# Designing a minibinder for Fur4

The target is Fur4, a protein from Clostridiaceae bacteria; the sequence used here may be just one domain of it. Its binding site combines a helix, several strands and the neighboring loops. The binder is a helical miniprotein of 75 residues.

Target sequence: MDIEKYLRKYGIKVTQARLNILDILYKSESAINVEDLFQEYKKKNINVDLSTIYRTLELFENKKIIRKFDLDKGRYSYAVIRKNHKHILQCKVCEKQVEIDCPMQQIEEIIKSKTDFVLVDEELDFKISGICKDCRNKQLKP

Starting binder: SNHERVAAFTVEMLKELVANATTTREVIAGIRKLIGMLAGLIEKYRGRDLEAEAMARILKGGLEYIVRELERQLQ

Here is the predicted structure of the unmutated complex.
């Protein structure tokens, strides 16, 4: 993955700190808390303060690049949004579309925290059709 | 909304069902119980609440996929 090009796509000014944080998050098999992320910086011999890490994580979360999870009772962990959690529901009658958010990545991170050797790469991106409540009540055709 | 309740229920129930799990097999057992509960929610909302039924079906399908992956890795 060309992380630099990715940051530019989201309108994020490229800095070495931002490249390093996103690279670590992309390579991680599980969500990482800030303390572990800081230790990954130490392993790479890169000086960074905690405030820079927190600000960068906040920026990435606001831009929908990463997601924050409560996996450790009051300590948050972070992971790259790896799958399309956008699910489209379409009414067969009026063709109205509704987008719903799905907690599937949070579910995967919970399961990863309890198993030693599972990296689950799940791609559930499908449309679901039916009849919305308004159309069902009216029994209308398009 | 009912679909948000389905989502929140699934996350919190998963946490409870695997809270004391110490092996992958115990995690799988917890997930299978949750899959059963989601099957019930699919039937509860079928024909009544498209968004809630869809959420339950999405989550059940995703959990079934995860179980297959975990079982494959145990072999």
């Amino acid at each position: 993955m060309d992380i630099e090009k990715y940051l530019r796509k989201y309108g994020i000014k490229v800095t070495q700190a931002r490249l390093n944080i996103l690279d670590i998050l992309y390579k991680s098999e599980s969500a990482i808390n800030v303390e572990d992320l800081f230790q990954e910086y130490k392993k790479k011999n890169i000086n960074v303060d905690l405030s820079t890490i927190y600000r960068t994580l906040e920026l990435f979360e606001n831009k929908k690049i990463i997601r924050k999870f409560d996996l450790d009772k009051g300590r948050y962990s972070y992971a790259v949004i790896r799958k399309n959690h956008k699910h489209i529901l379409q009414c067969k009658v009026c063709e109205k579309q509704v987008e719903i958010d799905c907690p599937m990545q949070q579910i995967e991170e919970i399961i990863k925290s309890k198993t030693d050797f599972v990296l689950v790469d799940e791609e559930l991106d499908f449309k679901i059709s039916g009849i919305c409540k308004d159309c069902r009540n009216k029994q209308l055709k398009p | 909304s009912n679909h948000e309740r389905v989502a929140a229920f699934t996350v919190e129930m998963l946490k409870e069902l695997v809270a004391n799990a110490t092996t992958t097999r115990e995690v799988i057992a917890g997930i299978r119980k949750l899959i059963g509960m989601l099957a019930g929610l699919i039937e509860k909302y079928r024909g009544r609440d498209l968004e809630a039924e869809a959420m339950a079906r999405i989550l059940k399908g995703g959990l079934e996929y995860i179980v297959r992956e975990l079982e494959r890795q145990l072999q």

At the start, binder helices 1 and 2 meet the target between Pro103 and Thr115. Binder helix 3 reaches across that stretch to the target's Leu89 and Ile128.

Every structure here is modeled, so each effect on binding is a prediction, not a measurement. Each round makes one or two swaps in the binder and compares the result with the best design so far. Swaps carry forward only if they come out ahead.

## Round 1: L50P

Problem: Binder Leu50, in helix 3, rests on target Gly130. What does proline do there?

Solution: Predicted affinity is about the same. Pro50 only grazes target Leu89 and Ile131, while binder Met55 picks up target Ile100, which may compensate.

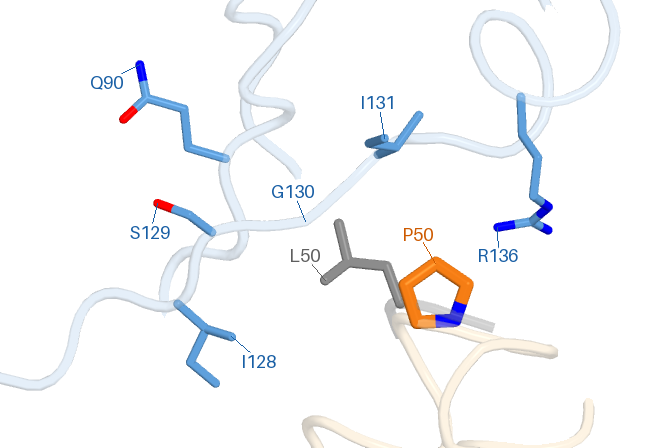
L50P near target Gly130 and Ile131, with the old side chain gray, the new one orange and target residues blue. Dashes in these pictures mark polar contacts in a single prediction; the description keeps to bonds found in a majority of the models.

## Round 2: A21D/A54S

Problem: Binder Ala21, in a loop, brushes target Lys114, and Ala54 in helix 3 meets target Leu89 and Ile128. How do polar replacements fare?

Solution: The pair draws level in the prediction. Asp21 finds no lasting partner and Ser54 keeps alanine's neighbors, so the interface hardly changes.

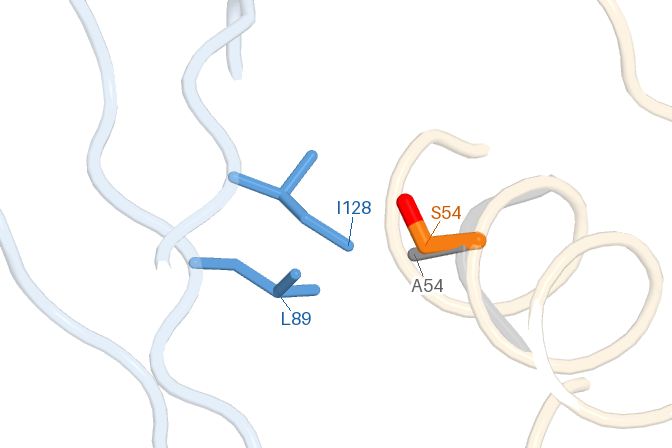
A54S beside target Leu89 and Ile128.

## Round 3: I31T/Y65F

Problem: Binder Ile31 in helix 2 contacts target Ile111, and Tyr65 in helix 3 lies against target Glu122. What if one gains a hydroxyl and the other loses one?

Solution: Little change in binding is expected. Phe65 shifts to the nonpolar target Leu119 and Leu124, but Thr31 loosens from Ile111 and binder Gln73 leaves target Phe117. These effects may cancel.

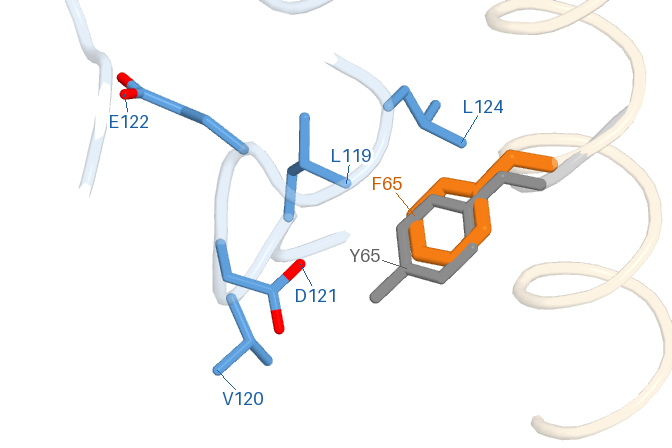
Y65F among target Leu119, Glu122 and Leu124.

## Round 4: I31V/Q73W

Problem: Binder Ile31 touches target Ile111, and Gln73, late in helix 3, touches target Phe117. Does shrinking one and enlarging the other matter?

Solution: Predicted affinity holds steady. Val31 scarcely reaches Ile111, and Trp73, despite its large ring, finds no partner beyond Phe117.

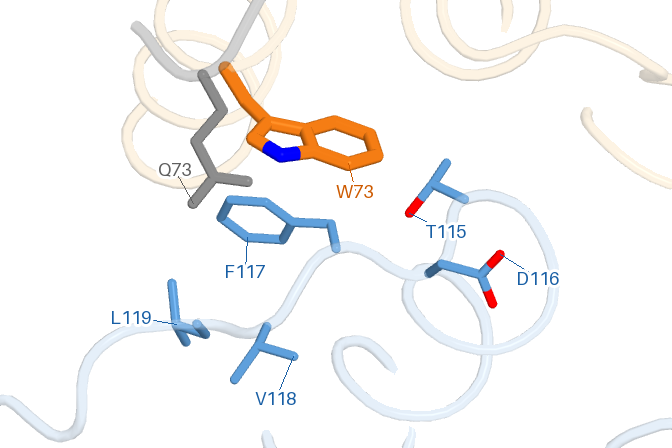
Q73W next to target Phe117.

## Round 5: L50E

Problem: How does a negative charge do in place of binder Leu50, which sits on target Gly130?

Solution: The prediction is a tie. Glu50 contacts target Leu89, Gly130 and Ile131 and forms a salt bridge with Arg136. The cost of stripping water from the charges may offset their attraction.

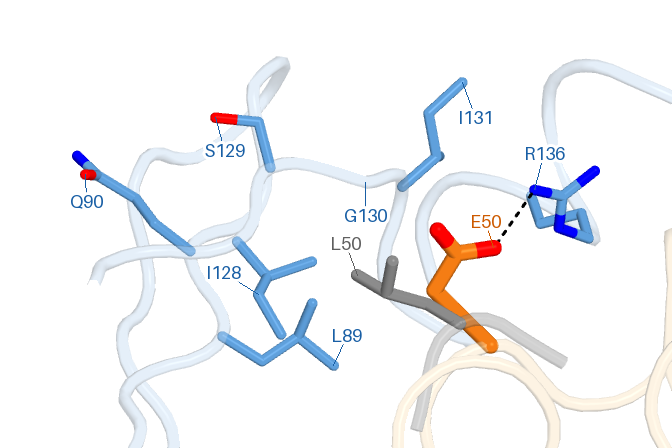
L50E with target Leu89, Gly130, Ile131 and Arg136.

## Round 6: M55V/I66L

Problem: In binder helix 3, Met55 covers target Cys102 and Pro103, and Ile66 meets target Ile111. What follows from valine and leucine here?

Solution: The swaps are expected neither to help nor to hurt. Leu66 adds target Glu108 and Leu119, while the shorter Val55 just skims Ile100, perhaps giving back the gain.

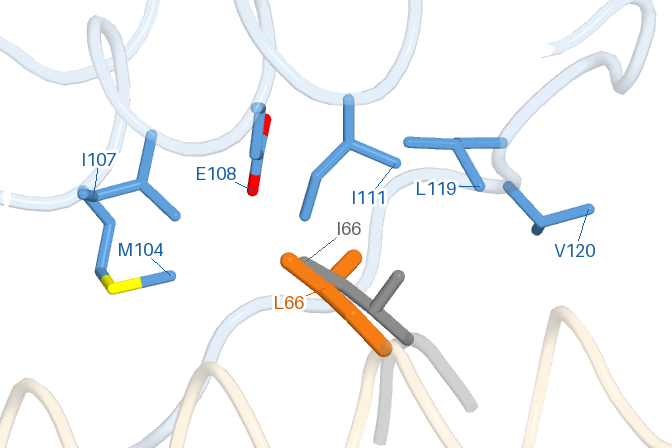
I66L near target Glu108, Ile111 and Leu119.

## Round 7: M55L/I66L

Problem: What if binder Met55, on target Cys102 and Pro103, and Ile66, on target Ile111, both become leucine?

Solution: No real shift in affinity is predicted. Leu55 meets target Ile100 and Cys102, and Leu66 meets Met104, Glu108 and Leu119. Binder Leu70 takes over target Ile111, suggesting that packing is mostly rearranged.

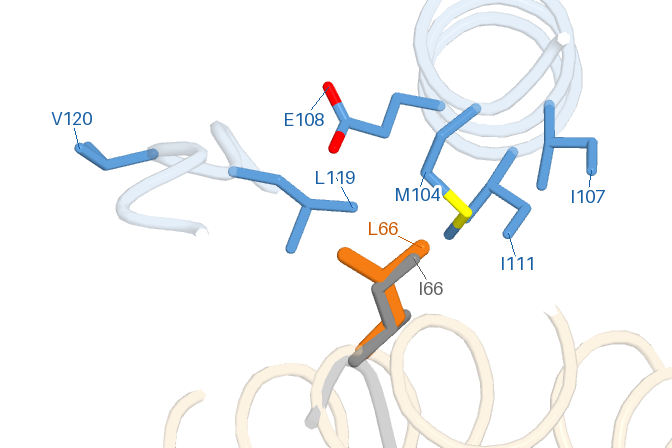
I66L with target Met104, Glu108 and Leu119.

## Round 8: A21L/M55R

Problem: Binder Ala21 grazes target Lys114, and Met55 lies on target Cys102 and Pro103. How do leucine and arginine compare?

Solution: They finish even in the prediction. Leu21 still only brushes Lys114. Arg55 lies along target Ile100 and Pro103, where its carbon chain probably stands in for methionine.

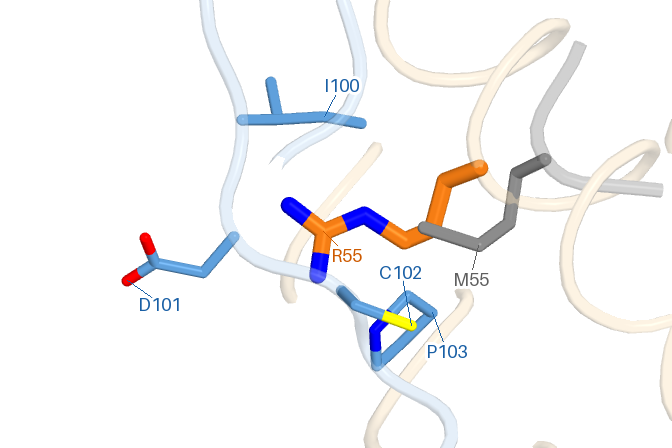
M55R beside target Ile100 and Pro103.

## Round 9: L50I

Problem: Binder Leu50 contacts target Gly130. Does moving the side chain's branch point make a difference?

Solution: Predicted binding stays much as it was. Ile50 keeps Gly130 and adds target Leu89, apparently too small a change to register.

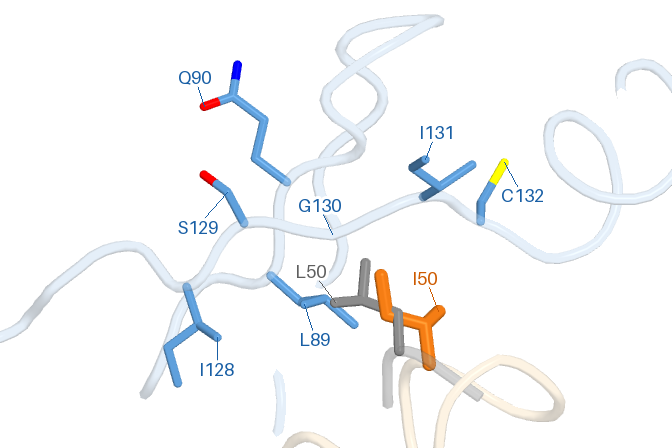
L50I near target Leu89 and Gly130.

## Round 10: V27P/G62S

Problem: Binder Val27 in helix 2 touches target Thr115, and Gly62 in helix 3 skims target Met104 and Leu124. What do proline and serine bring?

Solution: The design keeps pace in the prediction. Ser62 settles on Met104, but Pro27 lets go of the target, and binder Ala19 loses its backbone hydrogen bond to target Lys114. The contacts do not explain why these losses cost so little.

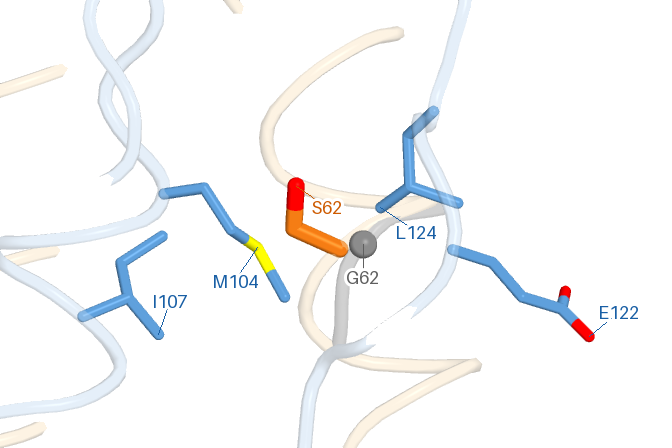
G62S near target Met104 and Leu124.

## Round 11: L14A/E51R

Problem: Binder Leu14 in helix 1 meets target Ile107, Ile110 and Ile111, while Glu51 in helix 3 meets target Leu89. What happens with a trimmed side chain and a reversed charge?

Solution: Affinity is predicted to remain similar. Ala14 loses Ile111, and Arg51 makes only glancing contacts. Binder Thr10, Val11 and Val18 gain contacts on the target helix, possibly making up the difference.

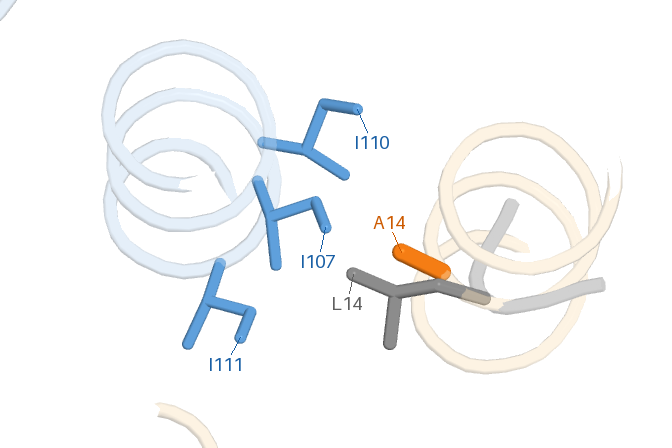
L14A facing target Ile107, Ile110 and Ile111.

## Round 12: L50E/L74I

Problem: Binder Leu50 sits on target Gly130, while Leu74 in helix 3 has no stable target partner. How does this pairing fare?

Solution: It comes out neither ahead nor behind in the prediction. Ile74 stays unengaged. Glu50 again pairs with target Arg136 and now hydrogen-bonds to the Ile131 backbone, but these bonds may merely replace bonds to water.

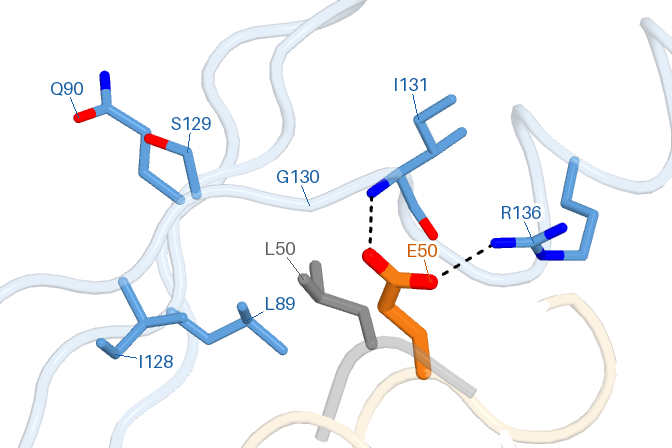
L50E with target Gly130, Ile131 and Arg136.

## Round 13: G47F/L50F

Problem: Binder Gly47, in a loop, makes a backbone hydrogen bond to target Arg136, and Leu50 rests on target Gly130. What do two aromatic rings do?

Solution: Predicted affinity increases, and this becomes the best design so far. Phe47 trades the hydrogen bond for packing against target Ile131 and Arg136. Phe50 spreads over target Leu89, Gln90, Cys91, Ser129, Gly130 and Cys132, and binder Arg57 gains a hydrogen bond to the Ser129 backbone.

Glycine leaves the target backbone accessible, so a flat ring may cover this patch better than proline, glutamate or either aliphatic side chain. The swaps arrive together, however, so neither can claim the gain alone.

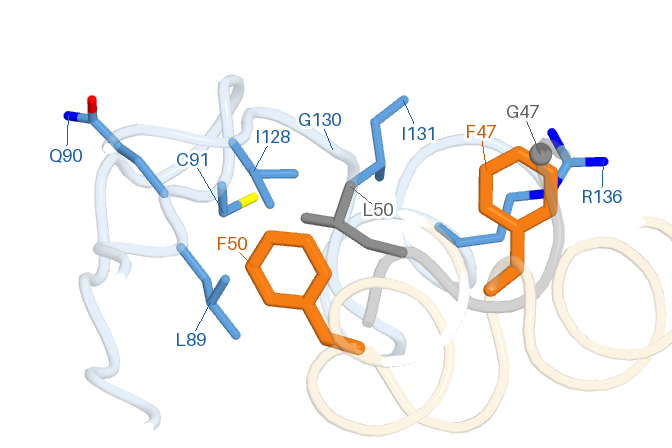
G47F/L50F against target Leu89, Cys91, Gly130, Ile131 and Arg136.

## Round 14: E51K

Problem: With both phenylalanines in place, binder Glu51 touches target Leu89 and Val98. Does its charge matter?

Solution: Reversing it has little predicted effect. Lys51 contacts target Val98 and Ile100. These neighbors are nonpolar and presumably indifferent to the sign of the charge.

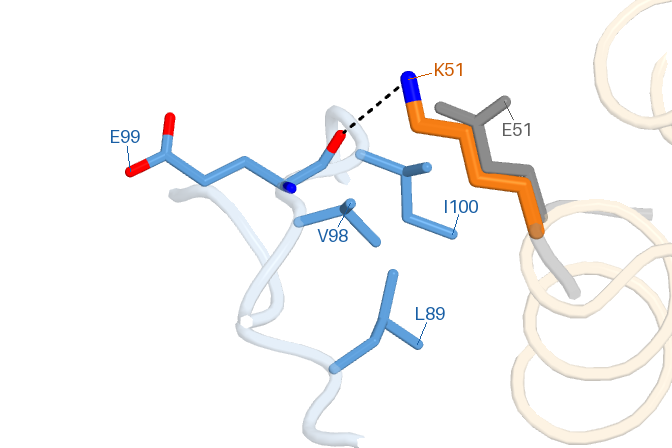
E51K near target Leu89, Val98 and Ile100.

## Round 15: R48Y/L70F

Problem: Binder Arg48, in a loop, grazes target Lys133, and Leu70 in helix 3 contacts target Phe117. How do rings fare at these positions?

Solution: Expected binding is essentially unchanged. Tyr48 stays marginal, while Phe70 adds target Ile111 and Leu119. Binder Phe47 and Phe50 lose target Ile131 and Gln90, respectively, which may offset that packing.

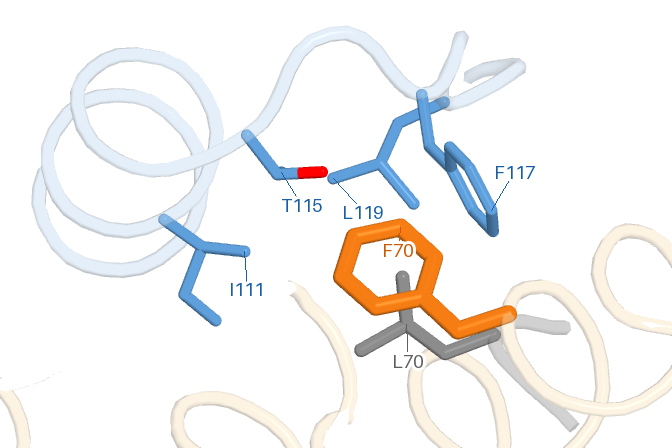
L70F among target Ile111, Phe117 and Leu119.

## Round 16: V18Y/M55Y

Problem: Binder Val18 in helix 1 touches target Lys114 and shares a backbone hydrogen bond with it. Met55 covers target Ile100 and Pro103. What if both become tyrosine?

Solution: The prediction shows no clear difference. Tyr18 adds target Ile111, and Tyr55 hydrogen-bonds to the target Asp101 backbone. Binder residues 18 and 19 both lose their hydrogen bonds to Lys114, so the exchange may be even.

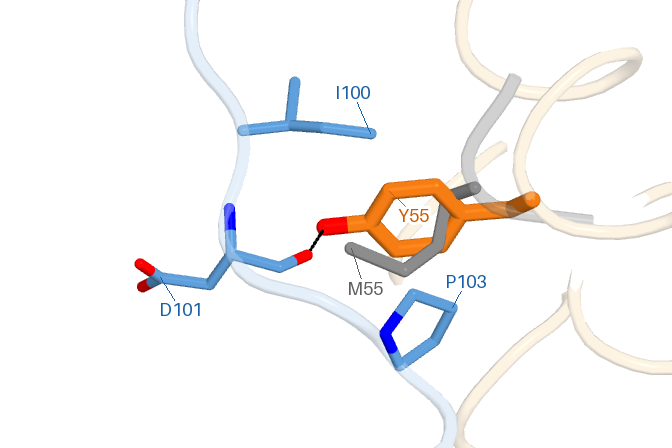
M55Y with target Ile100, Asp101 and Pro103.

## Round 17: Y65I

Problem: Binder Tyr65 lies against target Glu122. What does replacing its ring with isoleucine do?

Solution: Predicted affinity barely moves. Ile65 only skims target Glu122 and Leu124, suggesting that the ring contributes little.

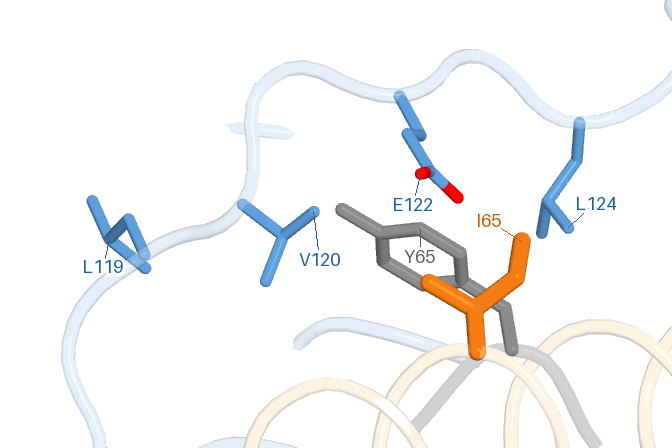
Y65I near target Glu122 and Leu124.

## Round 18: A7G/V11W

Problem: In binder helix 1, Ala7 now has no lasting target contact, and Val11 touches target Gln106. What comes of glycine and tryptophan?

Solution: The pair is expected to help, and both swaps join the best design so far. Trp11 keeps Gln106 and reaches target Phe69, Asp70 and Ile110. Binder Ala21 gains a backbone hydrogen bond to target Lys114.

The broad ring plausibly spans a gap that valine cannot. Gly7 makes no stable contact but sits one turn away and might make room; the two effects are not separated.

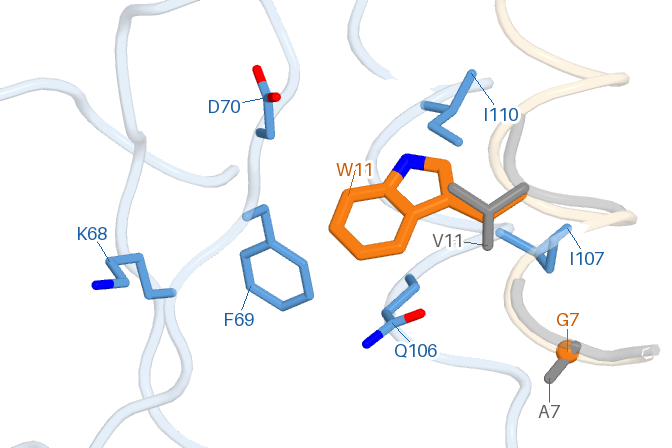
A7G/V11W near target Phe69, Asp70, Gln106 and Ile110.

## Round 19: A54L

Problem: Binder Ala54 touches target Leu89. What does a longer nonpolar side chain do?

Solution: This swap comes out ahead in the prediction and is kept. Leu54 nestles among target His87, Ile88, Leu89, Val98, Glu99, Ile100 and Ile128. It probably fills a largely hydrophobic hollow that alanine and serine are too short to occupy. Meanwhile, binder Trp11 trades target Phe69 and Ile110 for Ile107, and binder Ala21 loses its new hydrogen bond.

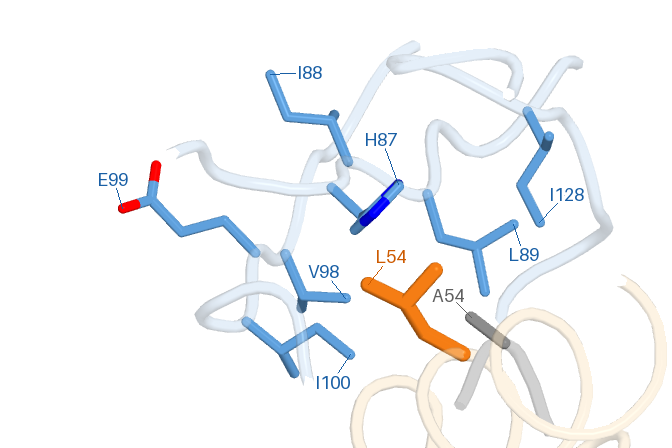
A54L among target His87, Leu89, Val98, Ile100 and Ile128.

## The resulting design

The best design overall carries A7G/V11W/G47F/L50F/A54L. It comes out far ahead of the start in the prediction, with a confidently modeled interface.

Final binder: SNHERVGAFTWEMLKELVANATTTREVIAGIRKLIGMLAGLIEKYRFRDFEAELMARILKGGLEYIVRELERQLQ

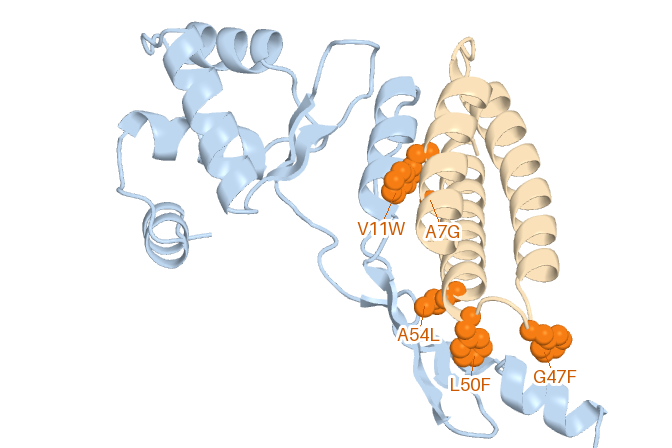
The final complex, with the target pale blue, the binder pale orange and side chains that differ from the start as orange spheres.

## What Fur4 wants from a binder

The predictions favor nonpolar bulk on the target's strands. The clearest case is leucine at binder position 54, between target Leu89, Val98, Ile100 and Ile128. Phenylalanines at binder positions 47 and 50, favored as a pair, extend that coverage over target Gly130, Ile131 and Arg136.

Along the target helix, the predictions favor tryptophan at binder position 11, tested only with Gly7, beside target Gln106 and Ile107. Nonpolar binder residues Leu14, Ile31, Leu59, Leu63 and Ile66 cover the target's Ile107, Ile110 and Ile111. Hydrogen bonds line the edges, including those from the backbone of binder Val18 and Ala19 to target Lys114, and from binder Arg57 to the target Ser129 backbone.

No round is predicted to hurt clearly, so the things to avoid are unproductive choices: a small residue at binder position 54, reliance on a salt bridge from position 50, or a charge reversal at position 51. Bulk alone is not enough either, since designs with new rings at binder positions 18, 48, 55, 70 and 73 show no predicted gain. The predictions favor larger side chains where they reach uncovered target surface while largely preserving the packing around them.